Mutating a nanobody against a Marinimicrobia DUF721 domain-containing protein

The target was a DUF721 domain-containing protein from a Marinimicrobia bacterium, or possibly one domain of it: MSDYLKGTNFKKIKAAINISTAWKNIVGKTIAKNTEIQNFKNGKVTVKTVNPIWRNELIFQKEDLLNRLKKEEPELNIKEIEFR

The starting binder was a nanobody (VHH) of 126 residues: DVQLVESGGGLVQAGGSLRLSCAASGFTSGPYVMYWGRQAPGKGREWVSGISSGGGSTAYASSVKGRFTISRDNAKNTLYLQMNNLKPEDTALYYCVKVDIEVRPGGEVWLLGVYWGQGTQVTVSS

The two are predicted to dock like this:
């Protein structure tokens, strides 16, 4: 682990940014405007939604969205997606 | 709204230098990280260099280490990239990214928002 990033984890942030880019490509503009990639740890992607309506909508699509993220970023070993 | 405006790009001969600027404006609160990325024609986006919210930690892609220097001016909310000994393969659209973060107990970093600039073109001729 790089010591010069103790207060921030550039590796983790870089991975989350790559996932955020893949997310936009997968879901398109409308969903992307209403969501934000917040965290990626131990294979789990955490997605914040702007309200409970969007959260419920995306939970319904969870397995499809996870599979598409895995295809877009296979080297990140994405295993799980959580909507909040 | 966070807005990021890059400047300083242009046409330069191999071996030359350029200094890029990224002015950040709009609502920002709490700590954040900034970085430079680039995208060459027909290629994916490449992370170039990042700097921590306080300016104390920097990181560089291996392809630019020793040639590029990232810095920031906190008083002006401006990010800089000094690019020396430029090569034709450095030709790309260079953009800045601002990542608002939350540091949770145990030092875990969570992203609160990611903001992208439009980019400034750098063209290095041989």
């Amino acid at each position: 682990m790089s010591d010069y990033l103790k207060g921030t984890n550039f590796k983790k942030i870089k991975a989350a940014i790559n996932i955020s880019t893949a997310w936009k490509n997968i879901v398109g503009k409308t969903i992307a405007k209403n969501t934000e990639i917040q965290n990626f740890k131990n294979g789990k992607v955490t997605v914040k939604t702007v309200n409970p309506i969007w959260r419920n909508e995306l939970i319904f699509q969870k397995e499809d969205l996870l599979n598409r993220l895995k295809k877009e970023e296979p080297e990140l070993n994405i295993k799980e997606i959580e909507f909040r | 709204d966070v807005q990021l405006v890059e400047s300083g790009g242009g046409l330069v001969q191999a071996g030359g230098s350029l200094r890029l600027s990224c002015a950040a404006s709009g609502f920002t609160s709490g700590p954040y990280v900034m970085y430079w990325g680039r995208q060459a024609p027909g290629k994916g986006r490449e992370w170039v260099s990042g700097i921590s919210s306080g300016g104390g930690s920097t990181a560089y892609a291996s392809s630019v280490k020793g040639r590029f220097t990232i810095s920031r001016d906190n008083a002006k909310n401006t990010l800089y990239l000094q690019m020396n000994n430029l090569k034709p393969e450095d030709t790309a659209l260079y953009y800045c990214v601002k990542v608002d973060i939350e540091v949770r107990p145990g030092g875990e970093v969570w992203l609160l928002g990611v903001y992208w600039g439009q980019g400034t073109q750098v063209t290095v001729s041989s």

The site spanned a helix, neighbouring strands and a loop near the target's N-terminus. With residues numbered sequentially along each chain, binder Y35, V99, V114 and W116 initially gathered around I17 of the target helix, while binder V33 and V109 met target I13. In CDR3, the binder's third variable loop, E108 formed a salt bridge with target K12, and W110 and L111 lay against the strands around target Q38.

All structures and binding outcomes described here were computed predictions, not measurements. Each candidate was made from, and compared with, the best design so far, called the parent.

1. G55D, in CDR2, was predicted to be helpful. The glycine had no stable partner, whereas the aspartate sat near target D3, a pairing of negative charges that does not explain the gain. Elsewhere, binder P31 came to rest against target Y4, while binder S57 left target L5 and binder E108 lost its hydrogen bond to target N39. Replacing a flexible glycine may have changed how the loop settled. This candidate became the parent.

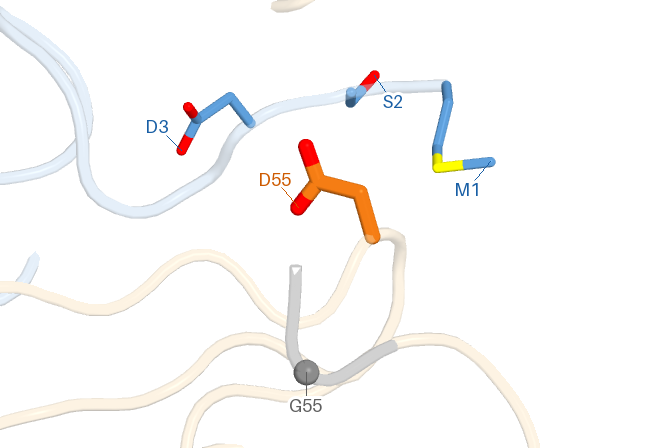
G55D near target M1, S2 and D3, with the old binder laid onto the new pose, the old side chain gray, the new one orange and target residues blue. Each close-up shows one of several predicted models, with close polar atoms joined by dashes; the text counts only contacts that most of the models share.

2. With P31N in CDR1, the modelled interface deteriorated. Proline had leaned on the aromatic ring of target Y4, but the polar asparagine found no lasting contact. The pose shifted: binder V33 and S52 lost target Y4, and V33 also left target L5, meeting F10 and I13 instead. Proline probably helped hold the target's N-terminal loop, and it was kept.

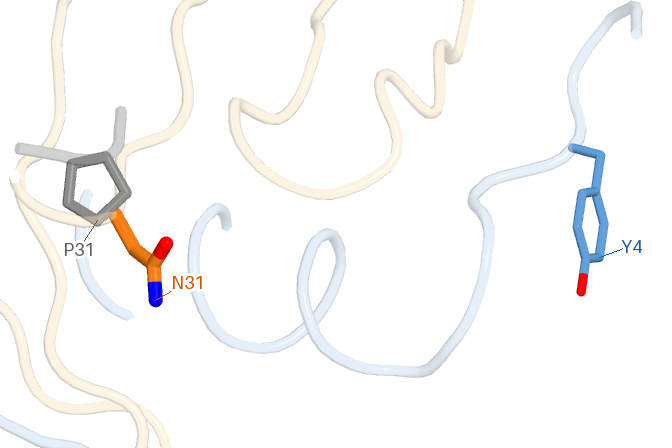
P31N beside target Y4.

3. D55S was predicted to bind worse. Serine removed the like-charge pairing with target D3 but made no regular contact of its own. Relieving an apparent repulsion therefore brought no benefit, and the parent stood.

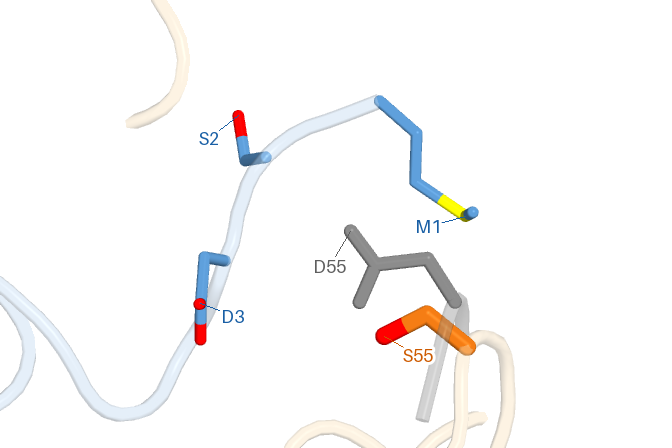
D55S with target M1, S2 and D3.

4. D55V also gave a predicted loss. The branched, nonpolar valine engaged nothing on the target consistently. Aspartate had now outperformed glycine, serine and valine and was retained, although its proximity to target D3 offered no reason why.

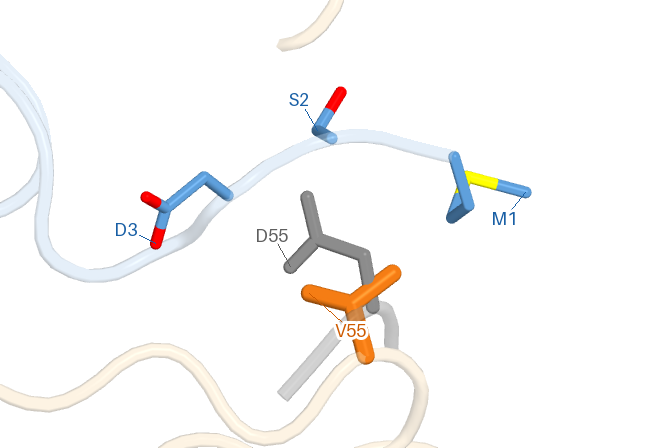
D55V with target M1, S2 and D3.

5. Y32I in CDR1 and E108V in CDR3 were together predicted to destabilize the complex severely. In the parent, Y32 only grazed target Y4, while E108 formed salt bridges with target K12 and K41. The candidate could not be placed reliably, so its contacts were unknown. Valine cannot pair with lysine, which made the lost charge the likelier cause, but neither mutation was tested alone. Both were dropped.

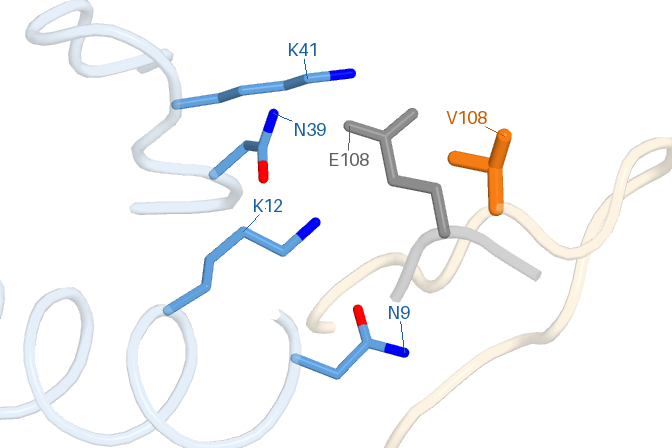
E108V, laid onto the parent's pose, among target N9, K12, N39 and K41.

6. R104K, in CDR3, was predicted to be harmless. Arginine and lysine both put a positive charge near target R84, so the swap left the local electrostatics much as they were. With nothing gained, the parent kept its arginine.

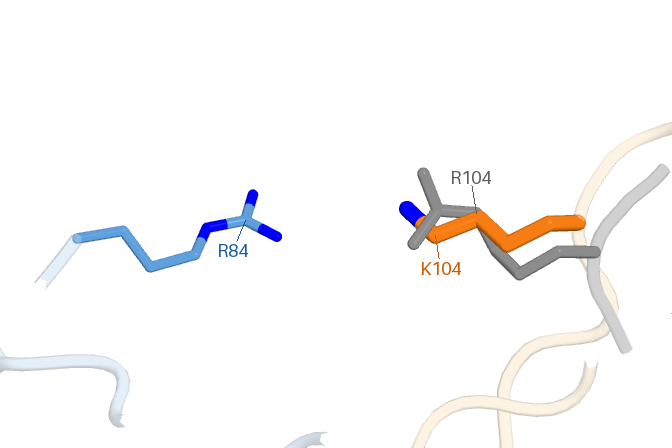
R104K next to target R84.

7. The CDR3 mutation V103I was predicted to be harmful. Both side chains rested against target Y4, so the contacts did not account for the difference. Isoleucine's extra carbon may have fitted less comfortably beside the ring, and valine stayed.

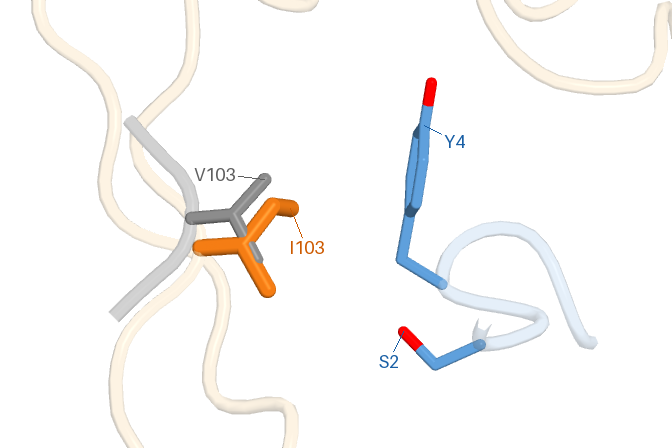
V103I with target S2 and Y4.

8. W110H, also in CDR3, brought a predicted loss. Tryptophan had spread across Q38, N39, T46 and R84 on the target's strands, whereas histidine merely brushed target N77. New contacts from binder V33 and V99 to target I13 did not compensate. The smaller, more polar ring presumably could not cover this broad surface, and the mutation was discarded.

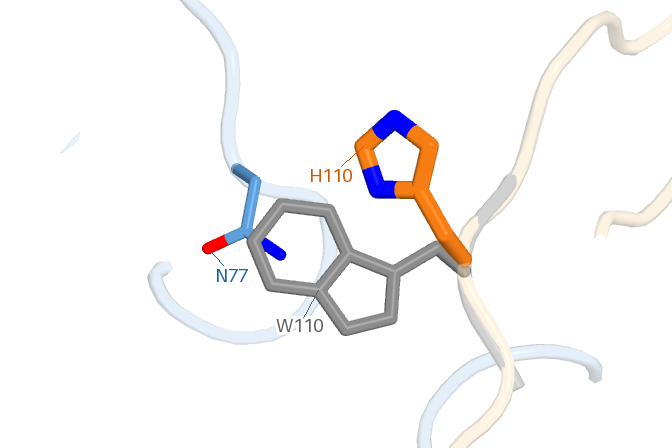
W110H and target N77, with the old binder laid onto the new pose.

9. With V114I, near the end of CDR3, the modelled interface improved. In the parent, valine only skimmed target I17 and E36. Isoleucine nestled against I17, and its backbone formed a hydrogen bond to E36. Any residue there but proline could offer the same backbone groups, so the longer side chain may have helped by seating the loop in this particular parent. V114I was carried forward alongside G55D.

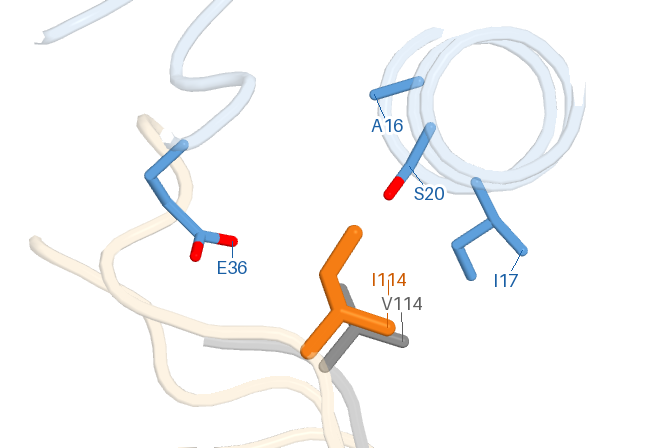
V114I among target A16, I17, S20 and E36.

10. G54D, in CDR2, left predicted binding about the same. Glycine had lightly touched target S2 and Y4, and aspartate stayed at the fringe of Y4. Binder A59 gained contact with target L5 and binder V109 with target Y4, while binder D55 moved away from target D3. These rearrangements gave no net advantage, and the parent was unchanged.

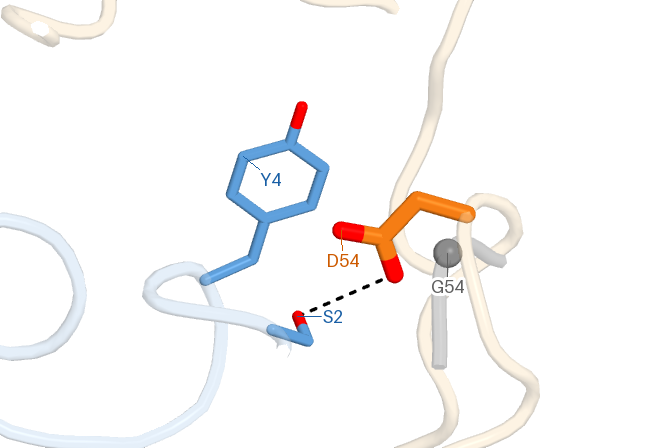
G54D near target S2 and Y4.

11. Combining S52N and G54V in CDR2 produced a large predicted loss. The small S52 had fitted against target Y4 and L5, but asparagine made only glancing contact with target F10, and valine lost the light contacts of G54. The pose shifted, separating binder P31 from target Y4 and moving binder V33 from target L5 to F10. Added bulk may have dislodged the target's N-terminal loop, though the blame could not be assigned to either mutation. Neither was kept.

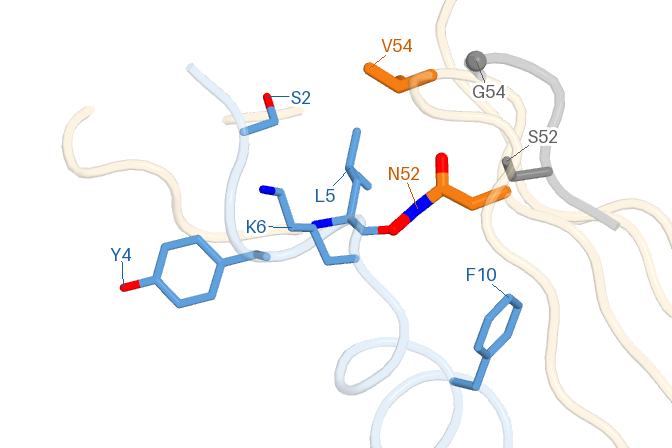
S52N and G54V with target S2, Y4, L5, K6 and F10.

12. The candidate carrying G54W in CDR2 and L111M in CDR3 was predicted to bind worse. Tryptophan lay against target M1 and Y4, where glycine had hardly engaged the loop. Methionine preserved leucine's contacts with target A16 and Q38, including the backbone hydrogen bond, and added target K12 and N39. However, binder P31 and I101 both lost target Y4. The new contacts may have displaced more useful ones, and the pair was set aside with its separate effects unresolved.

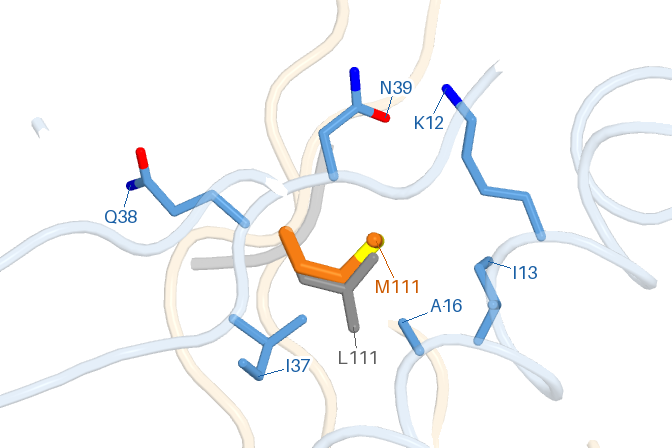
L111M among target K12, I13, A16, I37, Q38 and N39.

13. L112R and G113R, neighbours in CDR3, were predicted to stabilize the complex. Leucine had only approached target E36 and Q38, whereas R112 made a backbone hydrogen bond to Q38. Binder position 113 remained at the edge of target E36. Binder V109 gained target Y4 and binder L111 gained target I13, while binder V103 left Y4 and the backbones of binder G107 and V109 lost hydrogen bonds to target N9. Positive charge may have suited the acidic E36, but no salt bridge appeared and neither arginine could be credited alone. Both entered the parent.

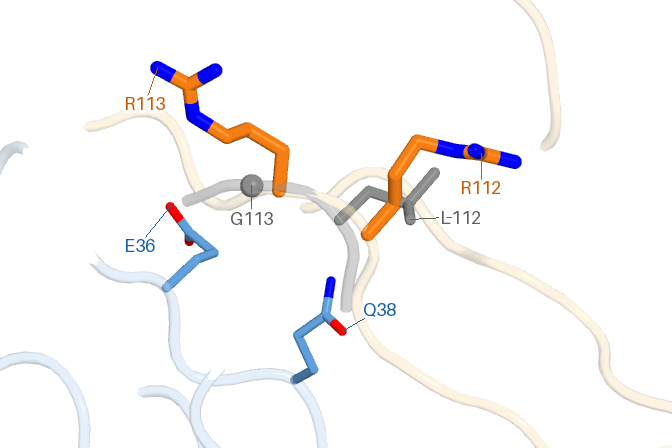
L112R and G113R beside target E36 and Q38.

14. P31L in CDR1 with G54E in CDR2 was predicted to be neutral. Leucine rested on target Y4 as proline had, and glutamate reached the same ring where glycine had lacked a stable contact. Binder S52 gained a hydrogen bond to target S2 as binder S57 lost its bond to target D3. Set beside P31N, this suggested that nonpolar contact at position 31 mattered more than proline itself, although G54E may have compensated. The parent was retained.

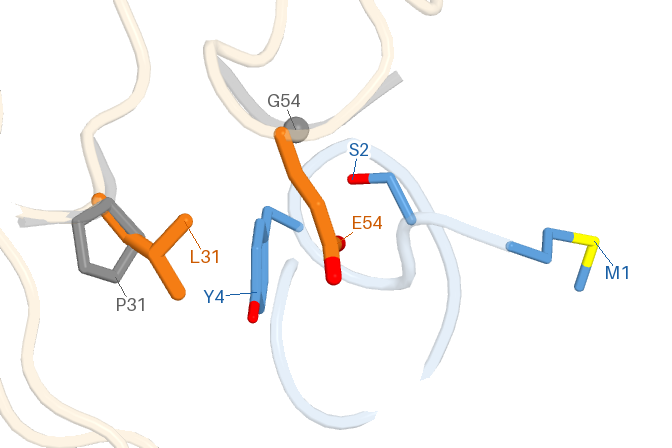
G54E and P31L with target M1, S2 and Y4.

15. The reversion I114V left the modelled interface about as good as before. Both residues made the backbone hydrogen bond to target E36, and in this parent isoleucine no longer pressed against target I17. Its earlier advantage apparently depended on its surroundings, which now included the arginines. Isoleucine remained in place.

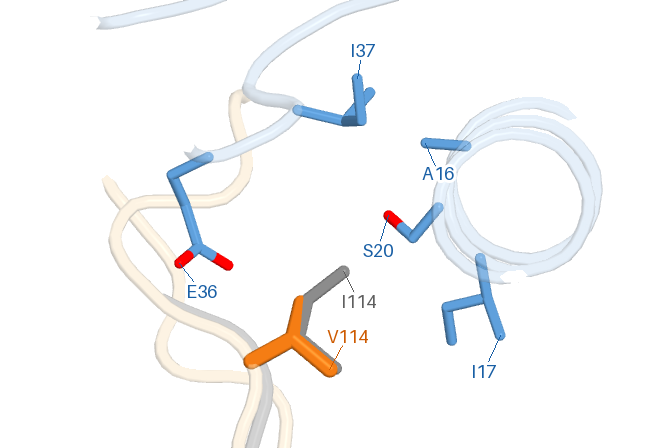
I114V among target A16, I17, S20, E36 and I37.

16. D55N and A59V, both in CDR2, gave neither a predicted gain nor a loss. Asparagine exchanged the like-charge pairing with target D3 for a faint contact with target S2. Valine kept alanine's contact with target L5 and extended to F10, while binder V109 lost target Y4. A negative charge at position 55 thus seemed dispensable, at least alongside A59V. Neither mutation was adopted.

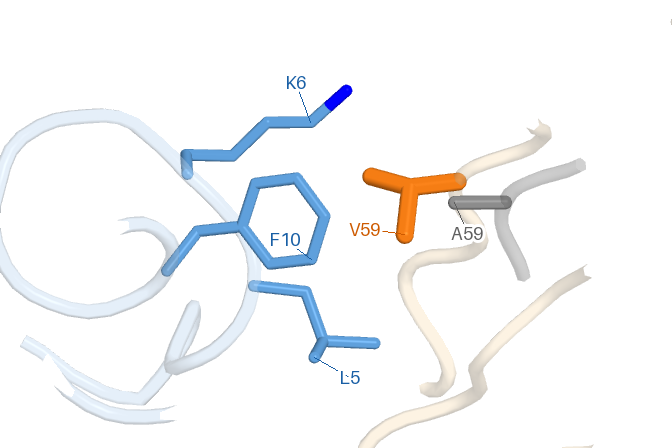
A59V with target L5, K6 and F10.

The best design was candidate 13, which carried G55D, L112R, G113R and V114I. It had a confidently modelled interface and was predicted to bind far better than the starting nanobody.

Its sequence was: DVQLVESGGGLVQAGGSLRLSCAASGFTSGPYVMYWGRQAPGKGREWVSGISSGDGSTAYASSVKGRFTISRDNAKNTLYLQMNNLKPEDTALYYCVKVDIEVRPGGEVWLRRIYWGQGTQVTVSS

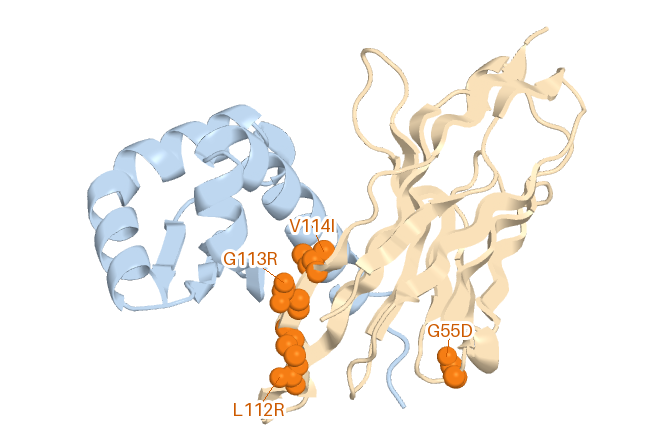
The whole final complex, with the target pale blue, the binder pale orange and side chains that differ from the start as orange spheres.

Against this target, the predictions favored a CDR3 lying along the strands, with a large aromatic W110 over target Q38, N39, T46 and R84, and probably an acidic E108 between target K12 and K41. Binder L111, R112 and I114 supplied backbone hydrogen bonds to target Q38 or E36. Arginines at 112 and 113 were favored as a pair, and with them either valine or isoleucine served at 114. On the helix, hydrophobic binder V109 and L111 covered target I13, while binder Y35, V99 and W116 surrounded target I17.

Around target Y4 and L5, the predictions favored a nonpolar residue at binder position 31, valine at 103 and probably a small serine at 52. Position 55 preferred aspartate to glycine, serine or valine, with asparagine tolerated alongside A59V. The changes to avoid were shrinking W110, removing the charge of E108 together with Y32I, and mutations that pulled CDR1 away from target Y4, even when they added contacts elsewhere.